# Reading the interface between a minibinder and a DUF1934 protein

The starting design is a 73-residue helical minibinder that lies against the strands of its target, a DUF1934 domain-containing protein from Paenibacillus.

Starting design: MKMSLAEYLLSSDEAAEAFIDIRLGHKYMDPPPLSPEEMEELIEIVKEAIRRGFSILETVRKIFRFYEEAMRR

Target: MNHKQHVWIEFDSTQDNEKVSQQMAGEWYIKGKAFYITYEEQTEAGTIRHLLRYEPSELKVMRKGALESEQIYRMHERRQGYYDNRIVKLELQAYTHQLAIRDQYDQVVLGLPSKLPFSLIWEYDLFVGEQATGRFKLRLLLKEATK

Structure prediction before any mutation:
Amino acid sequence: MNHKQHVWIEFDSTQDNEKVSQQMAGEWYIKGKAFYITYEEQTEAGTIRHLLRYEPSELKVMRKGALESEQIYRMHERRQGYYDNRIVKLELQAYTHQLAIRDQYDQVVLGLPSKLPFSLIWEYDLFVGEQATGRFKLRLLLKEATK
Amino acid sequence: MKMSLAEYLLSSDEAAEAFIDIRLGHKYMDPPPLSPEEMEELIEIVKEAIRRGFSILETVRKIFRFYEEAMRR
């Protein structure tokens, strides 16, 4: 068994000054020079497993199972991604304006966070093909799940 | 893709639905599903917005407005 820690995840997204907030349970672990966040989504088409991999200067967000997708985020870069629901496959891109980790004192962490709680923050423009489709600022706050 | 995104979204319900799912999946980490009837209505909202000449960004705003109203029910 790996050293996965159960976490509560608080998710915020902001687009056009409209904020959405969600909470979910998940897992967090460090492996090598990265950390990983995992959680599962249940849909009518089956389970979607979500995996976020962060290393300094790069975030990769993946979905596997009933839906497959991947998006890479690197500060000030336009990086490739895709969406595949087994009927339609679309090329995506993201241009990242901000990618950061902040600790419980709201201070920037230059490497990996060593303990909970911490926030992962990224802000990007999303493209479907070459067409801009919106800008989002996302934040995950990971907290220890005490039960 | 050879055609514009707008042309692609008009080409099939499956294309429009995939686009809706992409946009919701980037705004919500775990979006509550729409009913089949709500998804059908939203697909038509998307296609009609494009037919009327709304930009992709304006169409995305219509997606979010519809979704948020549906979730308040």

Every structure and effect described here comes from computation, with nothing measured by experiment.

The binder's helix 2 runs across target Y83, L90, Y124 and F136. The loop that follows sets binder M29 among target F11, M24, Y39 and L140. Helix 1 rests near target V128, while helix 4 reaches target Q131, T133 and Q15. Each mutant is made from the running best and compared with it.

## Helix 2 and its neighbours

What do K27R and I56F do to the starting design?

Prediction: K27R with I56F raises predicted affinity and becomes the running best. At the end of helix 2, R27 trades the lysine's salt bridge with target E18 for hydrogen bonds to the backbone of target S13 and E18. On helix 4, F56 stays against target Q131 but leaves T133, which binder V60 now meets. Either mutation could account for the gain.

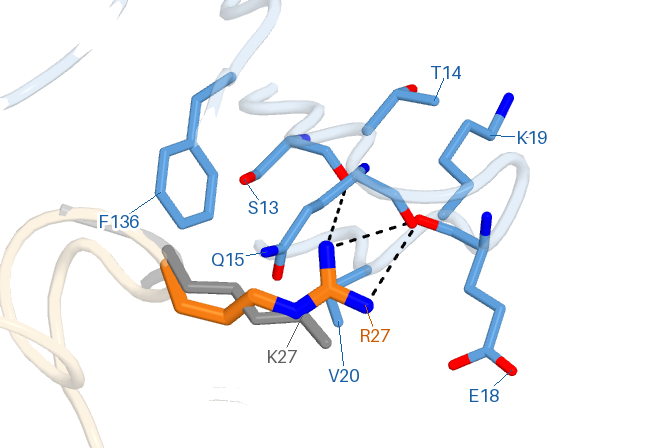
K27R beside target S13, E18, V20 and F136, with the old side chain gray, the new one orange and target residues blue. Only one of the repeated predictions is pictured each time, with dashes for its possible hydrogen bonds; a bond that most other predictions lack is treated as absent in the text.

How does the design respond to R27T and M29F?

Prediction: With R27T and M29F, predicted affinity falls steeply. T27 keeps its backbone hydrogen bond to target S13 but lacks the arginine's side-chain bonds. In the loop, F29 touches target V20 and loses the methionine's contacts with target F11, M24, Y39 and L140, along with the backbone bond to Q22. A rigid phenyl ring may fit that pocket poorly, though T27 could share the blame.

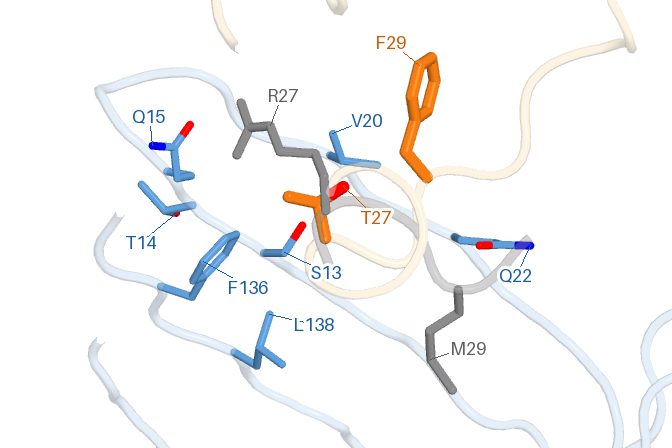
R27T and M29F with target S13, V20, Q22 and F136.

What follows from F19A and D21H, both on helix 2?

Prediction: The F19A and D21H mutant scores far below the running best. F19 covers target V128 and T133, whereas alanine only grazes target L90. H21 still leans on target Y83 but loses the aspartate's hydrogen bond to it. Binder R23 also sheds several contacts. Lost nonpolar cover is a plausible cost, but it cannot be separated from the change at 21.

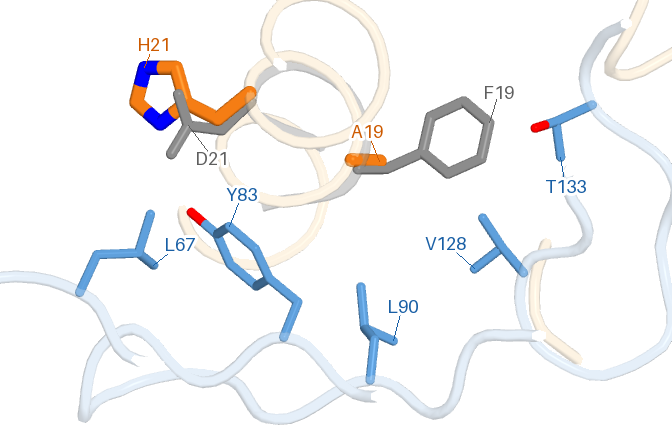
F19A and D21H with target Y83, L90, V128 and T133.

Where does a mutant carrying R27L and F56Y stand?

Prediction: R27L with F56Y scores about level with the running best and is not kept. Leucine gives up the arginine's side-chain hydrogen bonds, but retains the backbone bond to target S13 and lies against S13 and V20. Y56 reaches target T133 as well as Q131. Position 27 seems not to need a positive charge, perhaps because packing can stand in for polar contacts.

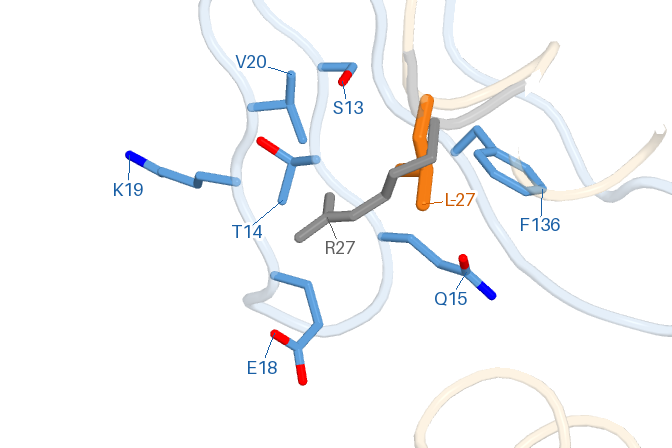
R27L with target S13, E18, V20 and F136.

## Where helix 2 meets the loop

What happens when the loop takes M29H and D30L?

Prediction: M29H and D30L leave predicted affinity about unchanged, so the running best stays. H29 remains among target F11, M24 and Y39 and hydrogen-bonds to Y39, though it misses L140. L30 removes a negative charge near target E41 and packs against Q22, M24 and E41. The pocket can evidently hold a small polar ring, although a loss at one position might hide a gain at the other.

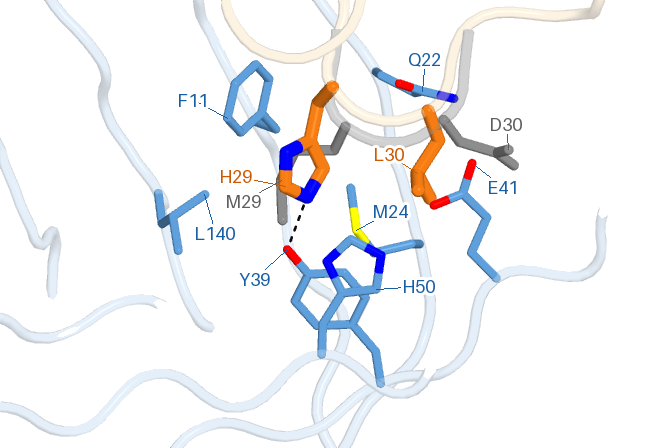
M29H and D30L with target F11, Q22, M24, Y39 and E41.

What is the effect of R27Q alone?

Prediction: R27Q scores above the running best and takes its place. Glutamine preserves the backbone bond to target S13, the bond to the backbone of target E18 and the contact with V20. It leaves target F136, which binder H26 now touches, and binder R23 switches its hydrogen bond from target T133 to Q15. A neutral amide may serve this strand edge while giving its neighbours more room.

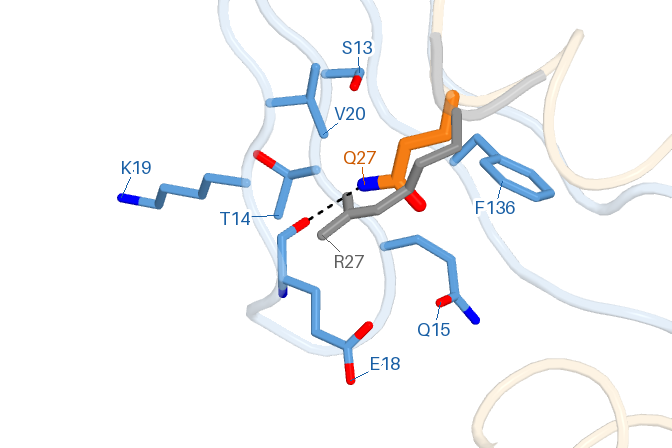
R27Q with target S13, Q15, E18, V20 and F136.

How does Q27N compare?

Prediction: Predicted affinity falls with Q27N, and glutamine is retained. Asparagine carries the same amide on a chain one carbon shorter. It hydrogen-bonds to target S13 and touches F136, but no longer reaches target V20 or the E18 backbone. This suggests that reach matters here, which fits the contact with V20 that lysine, arginine, leucine and glutamine all make.

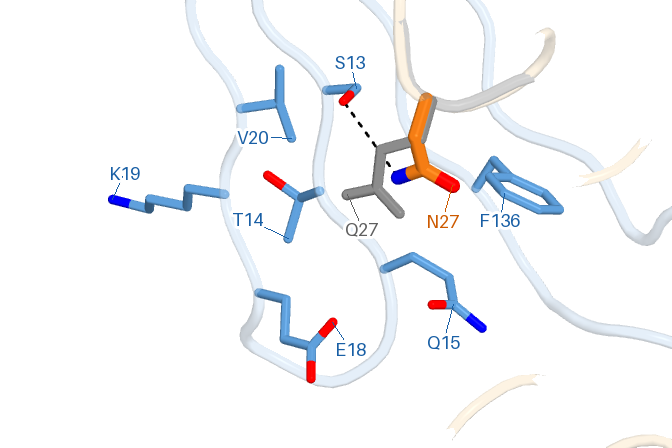
Q27N with target S13, E18, V20 and F136.

## The flanking helices

What do F56E and V60I do on helix 4?

Prediction: F56E with V60I sends predicted affinity far down. E56 stays against target Q131 and even adds a hydrogen bond, but I60 only brushes target Q15 and T133, and binder L57 loses T133 too. A charge in place of the ring, extra bulk at 60, or both may unsettle the way this helix lies.

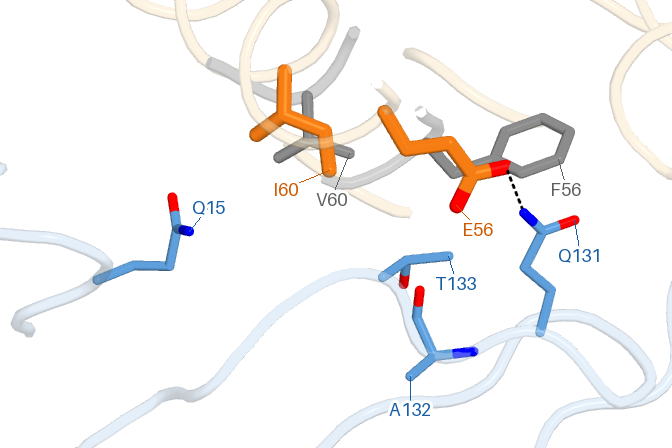
F56E and V60I with target Q15, Q131, A132 and T133.

How does the binder fare with L5Q and A18P?

Prediction: L5Q and A18P score far below the running best, and the binder sits differently on the target. L5 on helix 1 normally meets target V128 and Q131, while A18 on helix 2 fits against target Y83 and V88. Neither replacement holds a consistent contact. Proline tends to disrupt helices and glutamine is less suited to nonpolar packing, so either could be responsible.

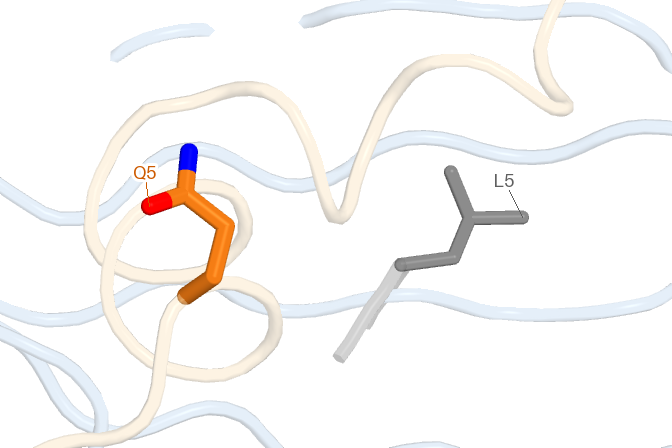
L5Q, with the old binder laid onto the new pose and no target residue close enough to draw.

## The loop and the helices on either side

What does Y28K do at the start of the loop?

Prediction: Y28K makes predicted affinity fall sharply. Tyrosine lies against target V20 and Q22, and with lysine in its place the binder can no longer be positioned with confidence. As this is the only mutation, the loss belongs to position 28. The broad ring probably helps seat the loop in a way that a flexible, charged chain cannot.

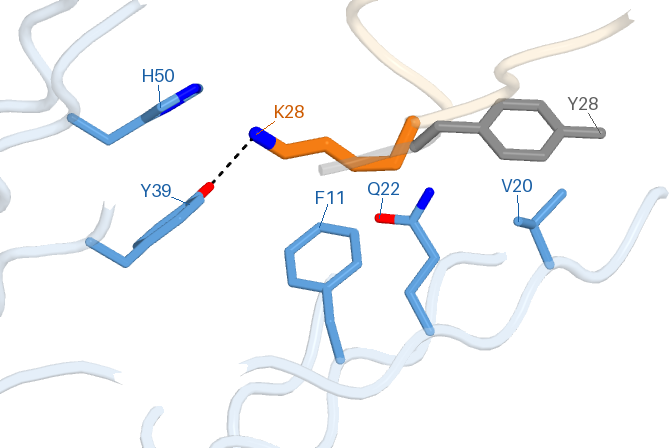
Y28K with target F11, V20, Q22 and Y39.

What comes of pairing M29K with V60T?

Prediction: The M29K and V60T mutant lands far below the running best. K29 still touches target F11 and M24 but loses I9, Y39 and L140. T60 replaces packing on target T133 with a hydrogen bond to its backbone. Placing a charge in a largely nonpolar pocket is a likely penalty, though V60T may contribute.

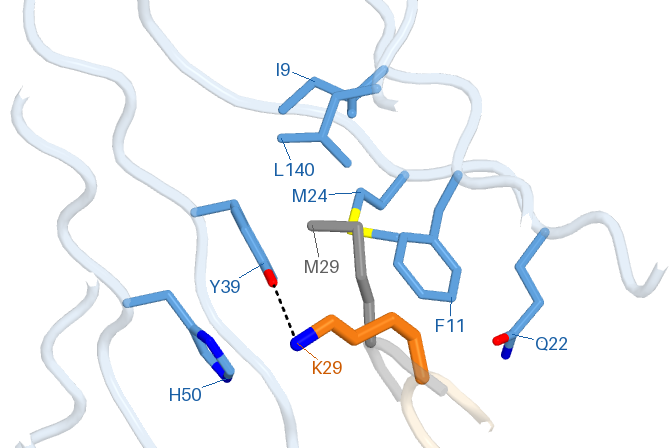
M29K with target I9, F11, M24, Y39 and L140.

How do D21E and F64I affect the design?

Prediction: D21E with F64I brings a large fall in predicted affinity. E21 keeps the hydrogen bond to target Y83 but no longer packs against it. On helix 4, I64 loses the phenylalanine's contacts with target E18 and V20 and only skims Q15. Binder Q27 also loses its bond to the target E18 backbone. Both mutations preserve charge, so shape seems to matter at one site or both.

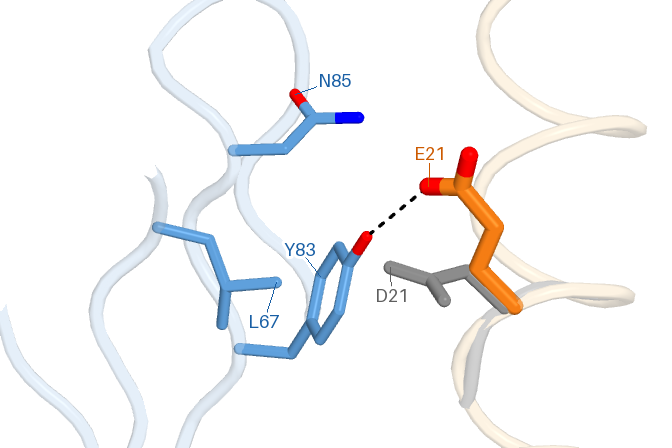
D21E with target L67, Y83 and N85.

What does D30F do by itself?

Prediction: D30F scores about the same as the running best and is not carried forward. The ring lies on target M24 and E41, the backbone bond to target Q22 persists, and the like-charge pairing with E41 disappears. These changes look favorable, so the contacts do not explain the lack of gain.

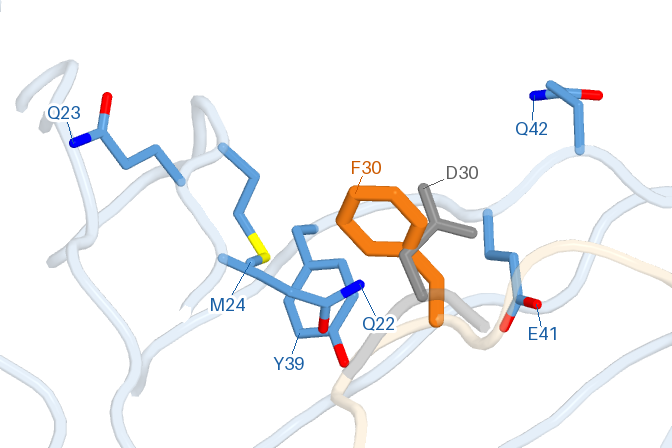
D30F with target Q22, M24, Y39 and E41.

What is the result of R23Q together with D30M?

Prediction: Predicted affinity rises with R23Q and D30M, and both enter the running best. Q23 hydrogen-bonds to target T133 in place of the arginine's contacts with Q15 and F136, which binder F64 now covers. M30 keeps the backbone bond to target Q22 and settles against M24, Y39 and E41. A smaller residue at 23 may make room for F64, and flexible methionine may suit the pocket's rim, but neither mutation is tested alone.

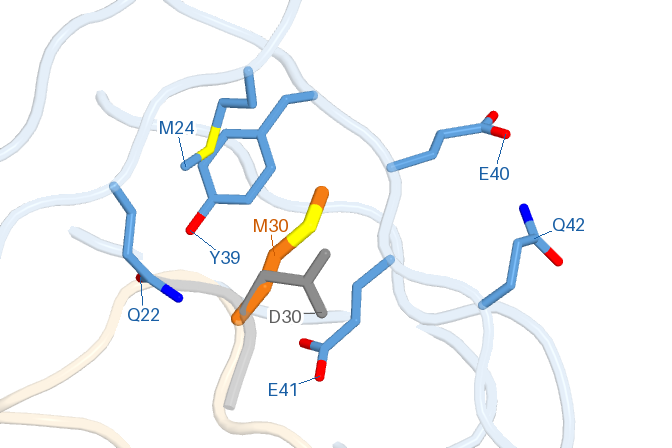
D30M with target Q22, M24, Y39 and E41.

Where do Y8I and D21T leave the design?

Prediction: With Y8I and D21T, predicted affinity holds about steady, and neither is kept. On helix 1, I8 loses the tyrosine's contacts with target V88 and L90. T21 rests on target Y83 without a hydrogen bond, while the backbone of binder G25 gains one to target R63. The lost contacts appear dispensable, unless that new bond compensates for them.

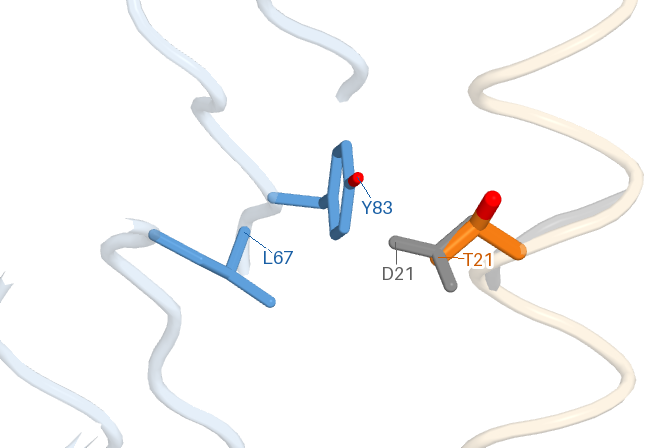
D21T with target L67 and Y83.

How does a mutant with Q23M and L57P score?

Prediction: Q23M with L57P roughly matches the running best, which stays in place. M23 exchanges the hydrogen bond to target T133 for packing on L126 and T133. P57 keeps contact with target T133 and adds A132. Position 23 seems to accept either kind of contact, and proline may be tolerated at 57 because it comes early in helix 4.

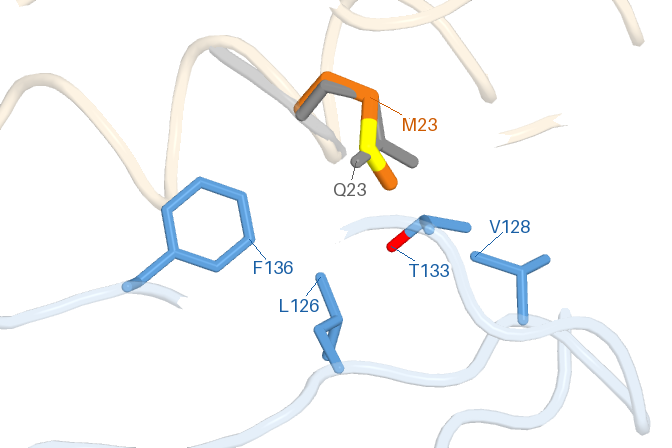
Q23M with target L126, V128, T133 and F136.

What happens with M30F and L57A?

Prediction: M30F and L57A make little difference to predicted affinity and are not adopted. F30 keeps the backbone bond to target Q22 and the contacts with M24 and E41, trading packing on Y39 for Q22. A57 makes only glancing contact with target A132 and T133. A large side chain at 57 therefore seems unnecessary.

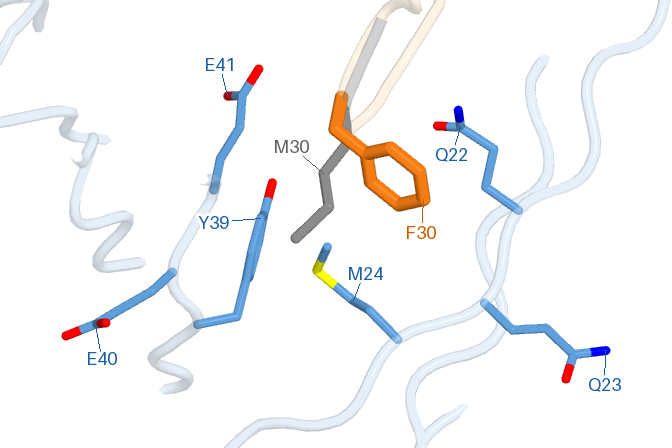
M30F with target Q22, M24, Y39 and E41.

## The whole interface

The best design overall carries R23Q, K27Q (by way of arginine), D30M and I56F. It scores far above the starting design, and its interface is predicted with confidence.

Final design: MKMSLAEYLLSSDEAAEAFIDIQLGHQYMMPPPLSPEEMEELIEIVKEAIRRGFSFLETVRKIFRFYEEAMRR

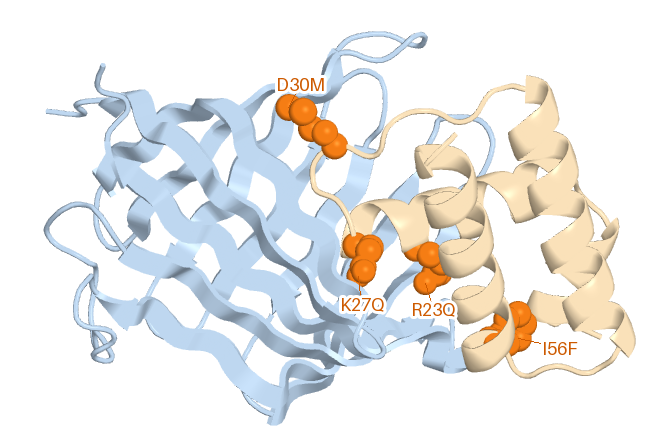
The final complex, with the target pale blue, the binder pale orange and side chains that differ from the start as orange spheres.

The predictions favor a binder whose backbone hydrogen-bonds to target S13 and Q22 through positions 27 to 30. Glutamine does best at 27, where it reaches target V20, and tyrosine at 28 covers target V20 and Q22. Methionine at 29 fills the pocket around target F11, M24 and Y39, with histidine tolerated alongside D30L. Positions 23, 30 and 57 accept varied side chains, and the best design has uncharged ones at all three.

Along the helices, the predictions favor keeping nonpolar L5, A18, F19, V60 and F64, an aromatic ring at 56, and a compact residue at 21 against target Y83, although this evidence comes from paired mutations. The clearest things to avoid are lysine at 28 and shortening glutamine to asparagine at 27. The paired mutations also caution against lysine or phenylalanine at 29, glutamate at 56 and proline within helix 2.